Refining an antibody Fv against a STAS domain-containing protein

The starting design was an antibody Fv, a pair of heavy and light variable domains, set against a largely helical surface of a STAS domain-containing protein from Sporomusaceae. All structures and outcomes here were computed, and they reflect predicted interface quality with no experiment behind them.

Target sequence, possibly a single domain of the protein: MSIWVKADSQQVYINISGDVFTEHIELLQSSLLEHLYYGYRRIVLNMNDVRNFDHNGLAMLRFVRERFAKYGGVIILEDAKGHVGEF

Starting design: VH: QVQLQQSGPGLVKPSQTLSLTCAISGDSVSARFAIWNWIRQSPSRGLEWLGRIYYFLRWNNDYALSVKSRITINPDTSKNQFSLQLNSVTPEDTAVYYCARNSESPDQFADIWGQGTLVTVSS VL: DIQMTQSPSSLSASVGDRVTITCRASQTISAALAWYQQKPGKAPKLLIYAADDLASGVPSRFSGSGSGTDFTLTISSLQPEDFATYYCQQDSSRPTFGQGTKVEIK

In silico complex, binder last:
Amino acid sequence: MSIWVKADSQQVYINISGDVFTEHIELLQSSLLEHLYYGYRRIVLNMNDVRNFDHNGLAMLRFVRERFAKYGGVIILEDAKGHVGEF
Amino acid sequence: QVQLQQSGPGLVKPSQTLSLTCAISGDSVSARFAIWNWIRQSPSRGLEWLGRIYYFLRWNNDYALSVKSRITINPDTSKNQFSLQLNSVTPEDTAVYYCARNSESPDQFADIWGQGTLVTVSS
Amino acid sequence: DIQMTQSPSSLSASVGDRVTITCRASQTISAALAWYQQKPGKAPKLLIYAADDLASGVPSRFSGSGSGTDFTLTISSLQPEDFATYYCQQDSSRPTFGQGTKVEIK
Repeated sequence: MSIWVKADSQQVYINISGDVFTEHIELLQSSLLEHLYYGYRRIVLNMNDVRNFDHNGLAMLRFVRERFAKYGGVIILEDAKGHVGEF
Repeated sequence: QVQLQQSGPGLVKPSQTLSLTCAISGDSVSARFAIWNWIRQSPSRGLEWLGRIYYFLRWNNDYALSVKSRITINPDTSKNQFSLQLNSVTPEDTAVYYCARNSESPDQFADIWGQGTLVTVSS
Repeated sequence: DIQMTQSPSSLSASVGDRVTITCRASQTISAALAWYQQKPGKAPKLLIYAADDLASGVPSRFSGSGSGTDFTLTISSLQPEDFATYYCQQDSSRPTFGQGTKVEIK
């Protein structure tokens, strides 16, 4: 898994690529929650270049989305390959 | 576990600078998922958040609008402390001053408080 | 800044009573609200965070509810150690506190 992060004062852009397996999910969750902790409320997560996405990754994204929503935040997926489907 | 110990003078003359320090044990001032706050309490104003610092990619400061022109909060990584400086004080700055740490992620509310320091601004 | 208004400013209650304290924000804060308890001469103690999440070591008789602008702290059966002042705080933006609610013995 490769990850690239760009942030401005309004939102965070995260691009992930390659294979996202169980071992990568904890790292991605920690990164998403760290941004929430420090006050970022809007993340655009680009998954268009992901080849494989573990079912545990979907559960993690739903958990993090719920944590963001509690503080009025959102996670926006760019997922042209439909790895996550309904989000 | 994490403990906060405050120090600084309890009496400051009007127009001078109020200076306090908060020594941290059990964690680093630059730790991930840590936000370090100064908060004061007086009978006339109640609880008032003054500002915070934290390390995320770089050192970040955020100050209450009511004191923004007069306040500075700095880390000292070598002593594992953070400080409060409030310039040009008046008797309205008389309060008990607290340092406080926010809880770990995803919690963002202060769960660890220093003992409090009464600072009186008087001639 | 977001203004936080608590109601009532004070109340008198007996051990065993159900106590309800409200907090209103001047604009939406979603669920970014905490409740603190403070006893004389001591620092505030966190009770509730994220509007309804109980802080570690806090008795289950304490509960929080609300989202948006209107929030409630409830003590289901008041105990002798619960006579204190209670504060709400928002962290949707620069933190601000309510003015406090003093809970006194009747």

Binder residues carry H: for the heavy chain or L: for the light chain, and target residues have no prefix. Numbering is sequential along each chain and follows no antibody scheme.

The heavy chain covered the target from E34 to Y40. In CDR-H1, H:R32 formed a salt bridge with E34, H:F33 and H:I35 lay against Y37, and the H:A34 backbone hydrogen-bonded to Y38. H:Y54 and H:F56 of CDR-H2 also met Y38, while H:S103 and H:Q108 of CDR-H3 reached Y37. The light chain covered K70 and Y71 with small residues, and L:D52 and L:D53 paired with the charge of K70.

Each candidate was made from the baseline, the best design so far, and compared with it. Mutations were carried forward only when the prediction improved.

1. H:F109→Y added a hydroxyl to a CDR-H3 ring that had no steady contact with the target. The candidate was predicted to bind about as well as the baseline. The tyrosine found no lasting partner either, which probably explains why the hydroxyl mattered so little.

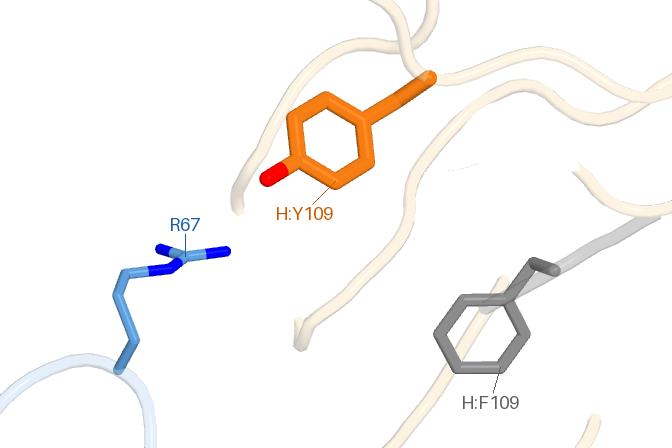
H:F109→Y near target R67, with the old binder laid onto the new pose, the old side chain in gray, the new one in orange and the target in blue. In every panel, a dashed line is a polar contact in that particular model; the text goes by what most predictions agree on, which may be fewer bonds.

2. L:S30→G removed a small CDR-L1 side chain that rested on Y71. When it was introduced, predicted binding declined. Glycine only grazed K70 and G72, and although the L:D91 backbone gained a hydrogen bond to R41, Y37 lost its bond with H:S103 and its packing with H:Q108. A side chain against Y71 may have helped seat the whole Fv.

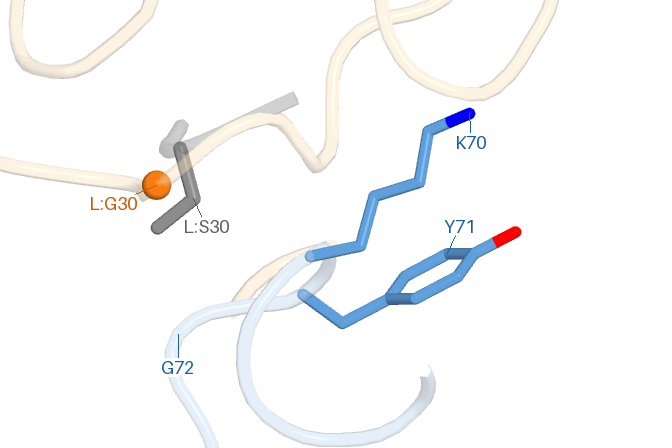
L:S30→G with target K70, Y71 and G72.

3. H:F56→S put a small polar residue in place of the CDR-H2 ring that lay among E34, H35, Y38 and Y40. With this mutation, the hold on the target was expected to weaken sharply. The candidate could not be placed with confidence, so its contacts were unknown. Serine was probably too small to cover the surface that the ring had buried.

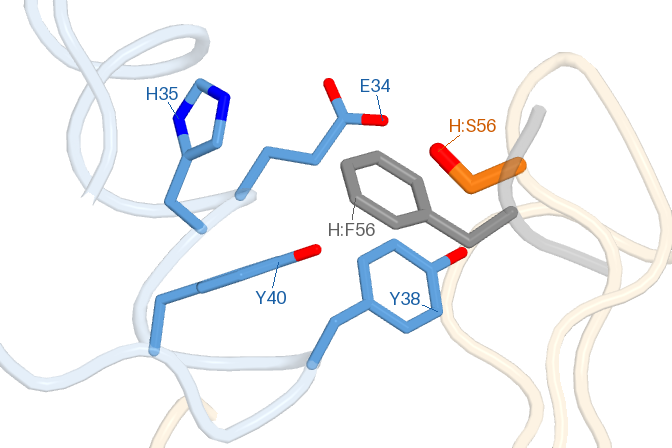
H:F56→S with target E34, H35, Y38 and Y40.

4. H:F33→R replaced a CDR-H1 residue that leaned on E34 and Y37 and hydrogen-bonded through its backbone to Y37 and Y38. In predicted binding, the candidate was impaired. No reliable pose emerged. Arginine could in principle pair with E34, but a flexible, charged chain was apparently a poor substitute for a flat, nonpolar ring.

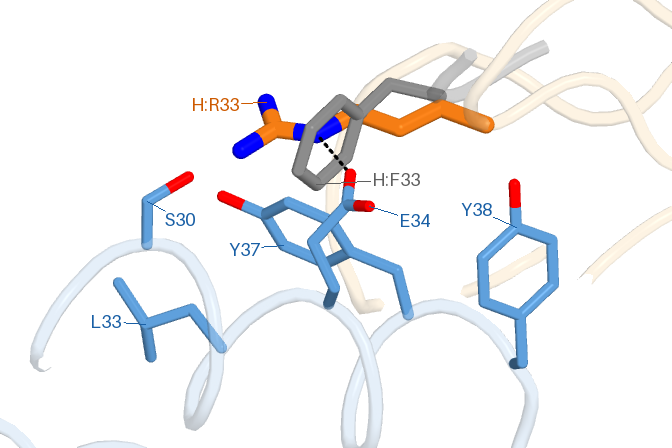
H:F33→R with target residues including E34, Y37 and Y38.

5. H:F56→Y added a hydroxyl to the ring touching E34, H35, Y38 and Y40. The computed result was essentially no change from the baseline. Tyrosine kept that packing and hydrogen-bonded to H35, while new backbone bonds ran from L:A32 to K70 and from L:D91 to R41. The ring seemed to be what mattered, since the extra bonds brought no clear benefit, and phenylalanine stayed.

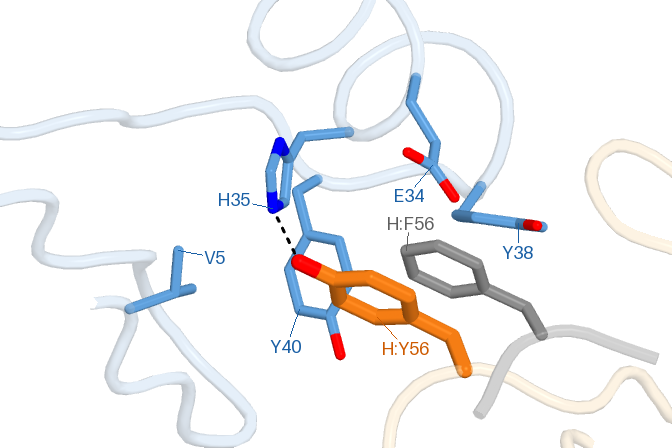
H:F56→Y with target residues including E34, H35, Y38 and Y40.

6. L:D52→G removed a CDR-L2 carboxylate that formed a salt bridge with K70. This binder was predicted to stick less well than the baseline. Glycine made no stable contact, and H:Q108 lost its packing against Y37, though the L:D91 backbone gained a bond to R41. The lost charge pair was the likely cause, perhaps compounded by a more flexible loop.

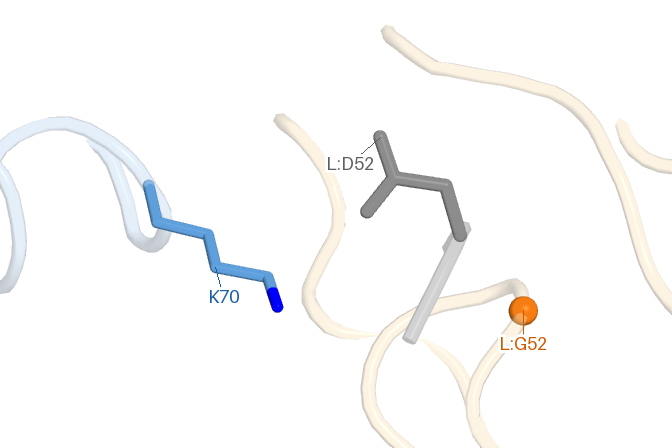
L:D52→G with target K70.

7. H:Y54→Q exchanged a CDR-H2 ring that pressed against Y38 for a flexible amide. Once it was introduced, modelled binding fell steeply. The complex had no trustworthy arrangement from which to read contacts. Glutamine can hydrogen-bond much as tyrosine can, so the missing ingredient was probably the broad aromatic surface against Y38.

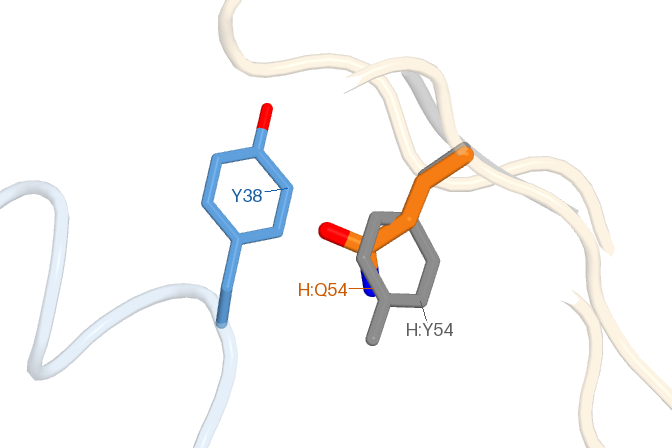
H:Y54→Q with target Y38, the variant laid onto the earlier design's pose.

8. H:F56→I put a branched aliphatic side chain where the ring met E34, H35, Y38 and Y40. Binding was expected to become much weaker, and the pose was left unresolved. Taken with the serine and tyrosine results, this suggested that hydrophobicity alone was insufficient and that the site favored the reach and flatness of an aromatic ring.

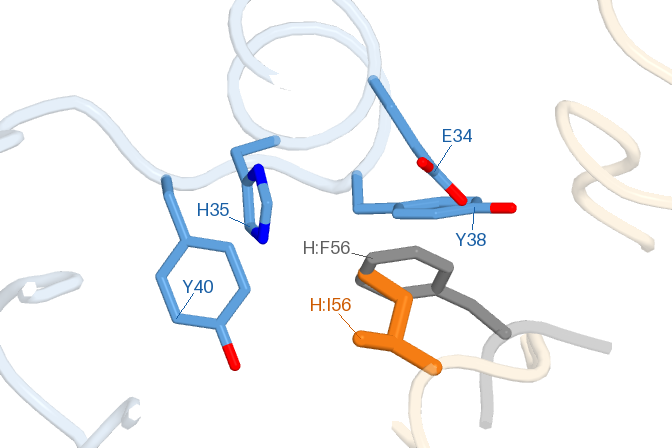
H:F56→I with target E34, H35, Y38 and Y40.

9. H:F33→Y added a hydroxyl to the CDR-H1 ring lying on E34 and Y37. The candidate's computed binding was poorer, and its position on the target was uncertain. The hydroxyl may have been crowded or buried without a partner. Since arginine had also fared worse, this position seemed to prefer a wholly nonpolar side chain.

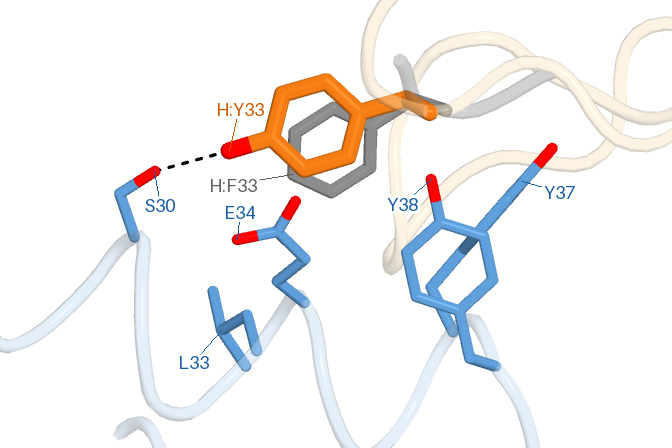
H:F33→Y with target S30, L33, E34, Y37 and Y38.

10. L:A31→M + L:A32→G altered neighboring CDR-L1 residues. L:A31 had touched K70 and shared a backbone hydrogen bond with it, while L:A32 had rested on Y71. The prediction came out about level with the baseline, so neither mutation was kept. Neither new residue held a steady contact, and Y37 lost its hydrogen bonds from H:F33 and H:S103 and its packing with H:I35. However, H:F33 now lay against Y38, and H:P106 met Y37 and bonded through its backbone to R41. These gains may have offset the losses.

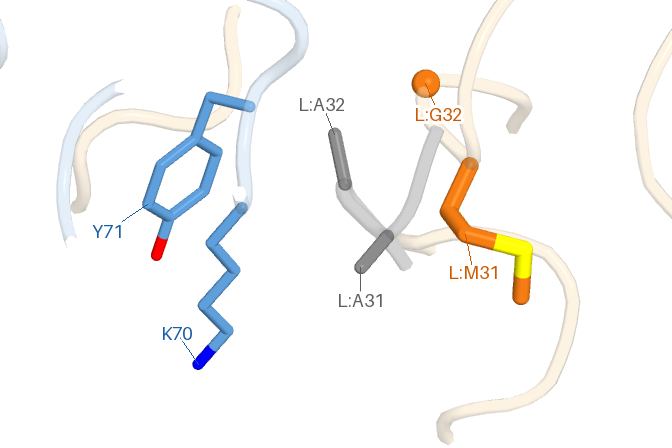
L:A31→M + L:A32→G with target K70 and Y71.

11. H:Q108→F replaced a CDR-H3 glutamine that touched Y37 and hydrogen-bonded to the backbone of L36 and Y37. The binder bearing it was predicted to stick better and became the baseline. Phenylalanine nestled against L36, Y37 and Y71. Burying a ring between the two target patches probably outweighed the hydrogen bonds given up.

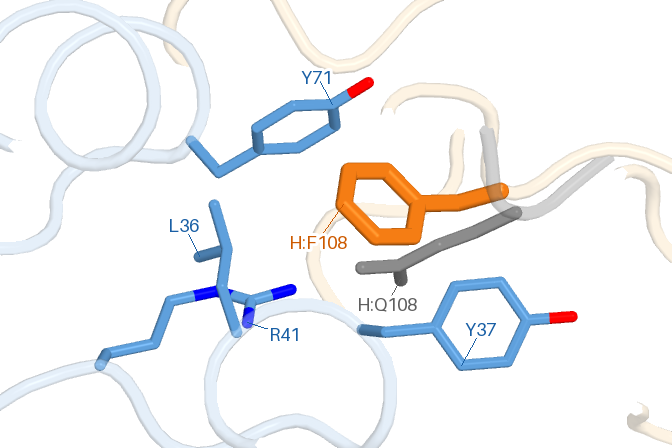
H:Q108→F with target L36, Y37, R41 and Y71.

12. H:Y54→W + L:A50→D enlarged the ring against Y38 and added a charge at a CDR-L2 alanine whose backbone, in this baseline, hydrogen-bonded to K70. With both introduced, predicted binding declined severely, and no dependable pose was found. Tryptophan may have been too bulky, or aspartate may have been unfavorable so near L:D52 and L:D53. Neither mutation was tried alone, so their effects could not be separated.

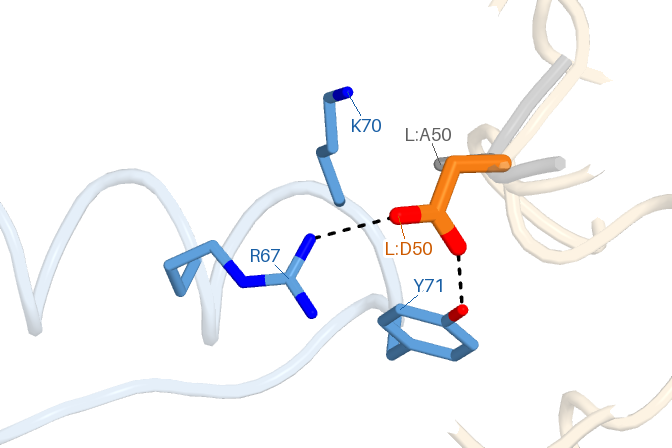
L:A50→D with target R67, K70 and Y71.

13. L:S30→F placed a ring where serine touched Y71 and, by now, hydrogen-bonded to the G72 backbone. Contact with the target was expected to strengthen, and the mutation joined H:Q108→F in the baseline. Phenylalanine lay across Y71 and G72, although L:D53 lost a salt bridge it had formed with R67. Given the decline with glycine, this position appeared to reward greater coverage of the end of the target helix.

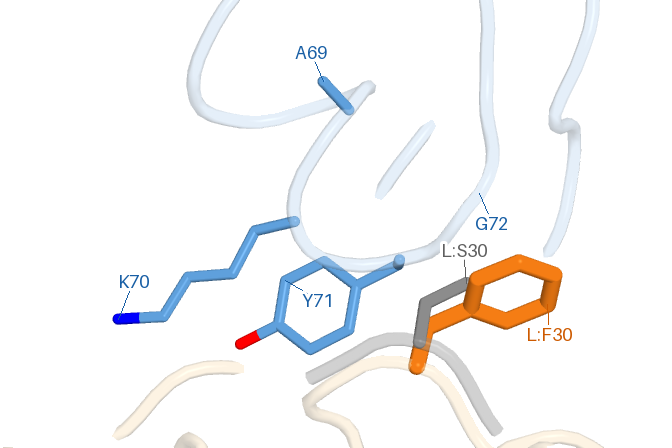
L:S30→F with target A69, K70, Y71 and G72.

14. H:E104→F + H:F108→Q replaced a CDR-H3 glutamate that only brushed Y37 and restored glutamine where phenylalanine had been touching Y37 and Y71. In modelled binding the candidate was improved, and both mutations were carried forward. H:F104 settled against Y37 and Y38, while H:Q108 had no steady partner. H:F109 now reached Y37, H:Y54 bonded to the Y38 backbone, and L:A32 shared a backbone bond with K70. In exchange, H:F33 let go of Y37 and H:R32 lost a hydrogen bond to target S30. A ring may have been better placed at H:104 than at H:108, but the gain could be assigned only to the pair.

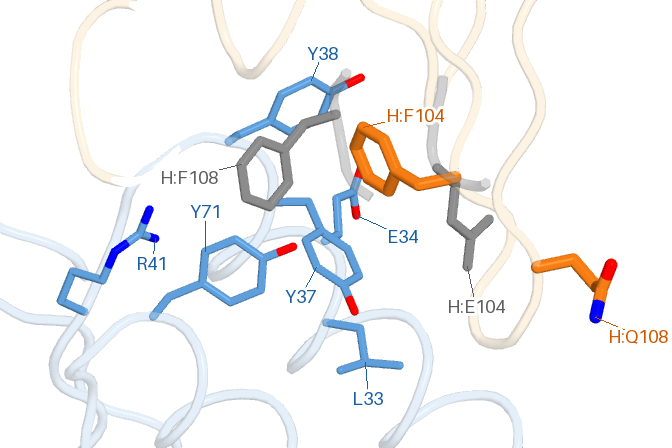
H:E104→F + H:F108→Q with target residues including Y37, Y38 and Y71.

15. L:I29→F enlarged a CDR-L1 residue that made only glancing contact with K70. The prediction was a large regression from the baseline. Phenylalanine did not engage the target, and L:A50 lost its packing against Y71. These small contact changes did not explain so large a drop. This position often points into the antibody's own core, so the ring may have distorted the loop.

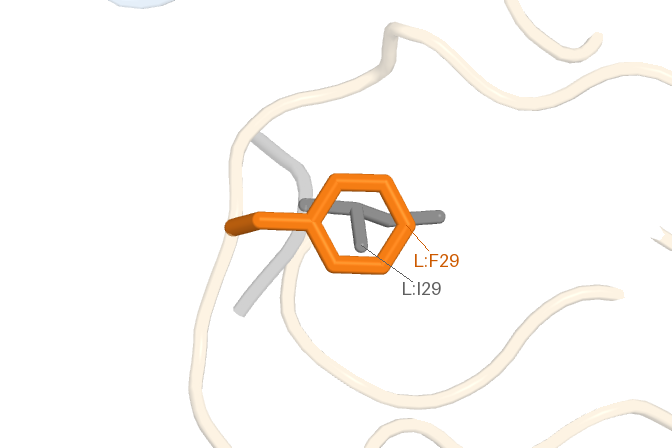
L:I29→F, with no target residue close enough to be drawn.

16. H:S105→V made a CDR-H3 residue with no lasting target contact more hydrophobic. The candidate was predicted to hold the target about as well as the baseline, and serine was retained. Valine likewise found no partner, so it presumably buried nothing useful.

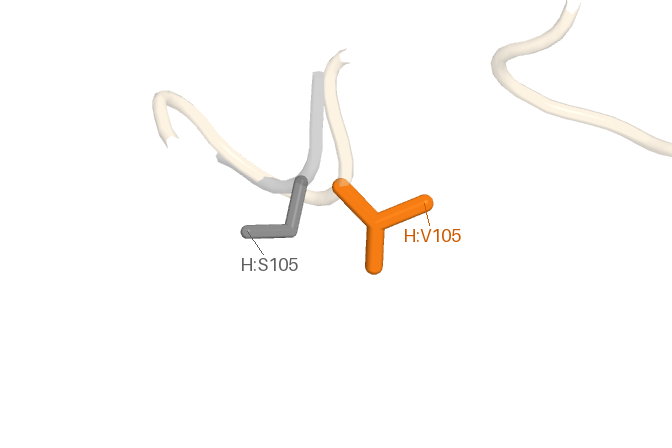
H:S105→V, with no target residue near enough to appear.

The best design overall was candidate 14. It differed from the start only by H:E104→F + L:S30→F, because H:108 had returned to glutamine. Its predicted binding was far better than that of the starting design, and its interface was modelled with moderate confidence.

Final design: VH: QVQLQQSGPGLVKPSQTLSLTCAISGDSVSARFAIWNWIRQSPSRGLEWLGRIYYFLRWNNDYALSVKSRITINPDTSKNQFSLQLNSVTPEDTAVYYCARNSFSPDQFADIWGQGTLVTVSS VL: DIQMTQSPSSLSASVGDRVTITCRASQTIFAALAWYQQKPGKAPKLLIYAADDLASGVPSRFSGSGSGTDFTLTISSLQPEDFATYYCQQDSSRPTFGQGTKVEIK

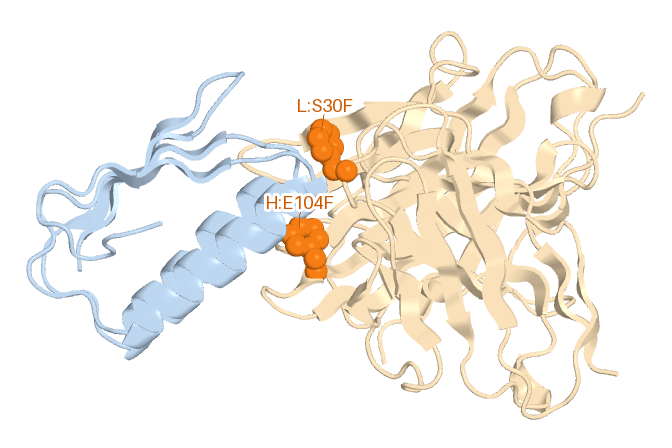
The whole final complex, with the target in pale blue, the binder in pale orange and the side chains changed by H:E104→F + L:S30→F as orange spheres.

Above all, the predictions favored aromatic side chains against this target's tyrosines. Around Y37 and Y38, that meant phenylalanine at H:33, tyrosine at H:54, phenylalanine or tyrosine at H:56, and an added ring in CDR-H3, where the best combination tried was H:F104 with H:Q108. At Y71 and G72 they favored phenylalanine at L:30. Complementary charges accompanied this packing in the best design, with H:R32 against E34, L:D52 against K70, and L:D53 against R67 and K70, although only L:D52 was tested. Alanines at L:31, L:32 and L:50 brought the backbone close to K70, but the first two could be changed together at no clear cost.

The predictions argued against small or aliphatic residues at H:56, glutamine at H:54, a charge or hydroxyl at H:33, glycine at L:30 or L:52, a ring at L:29, and the pair H:Y54→W + L:A50→D. Modest changes at positions out of contact gained nothing. Every predicted improvement included a new phenylalanine that lay directly against a target tyrosine.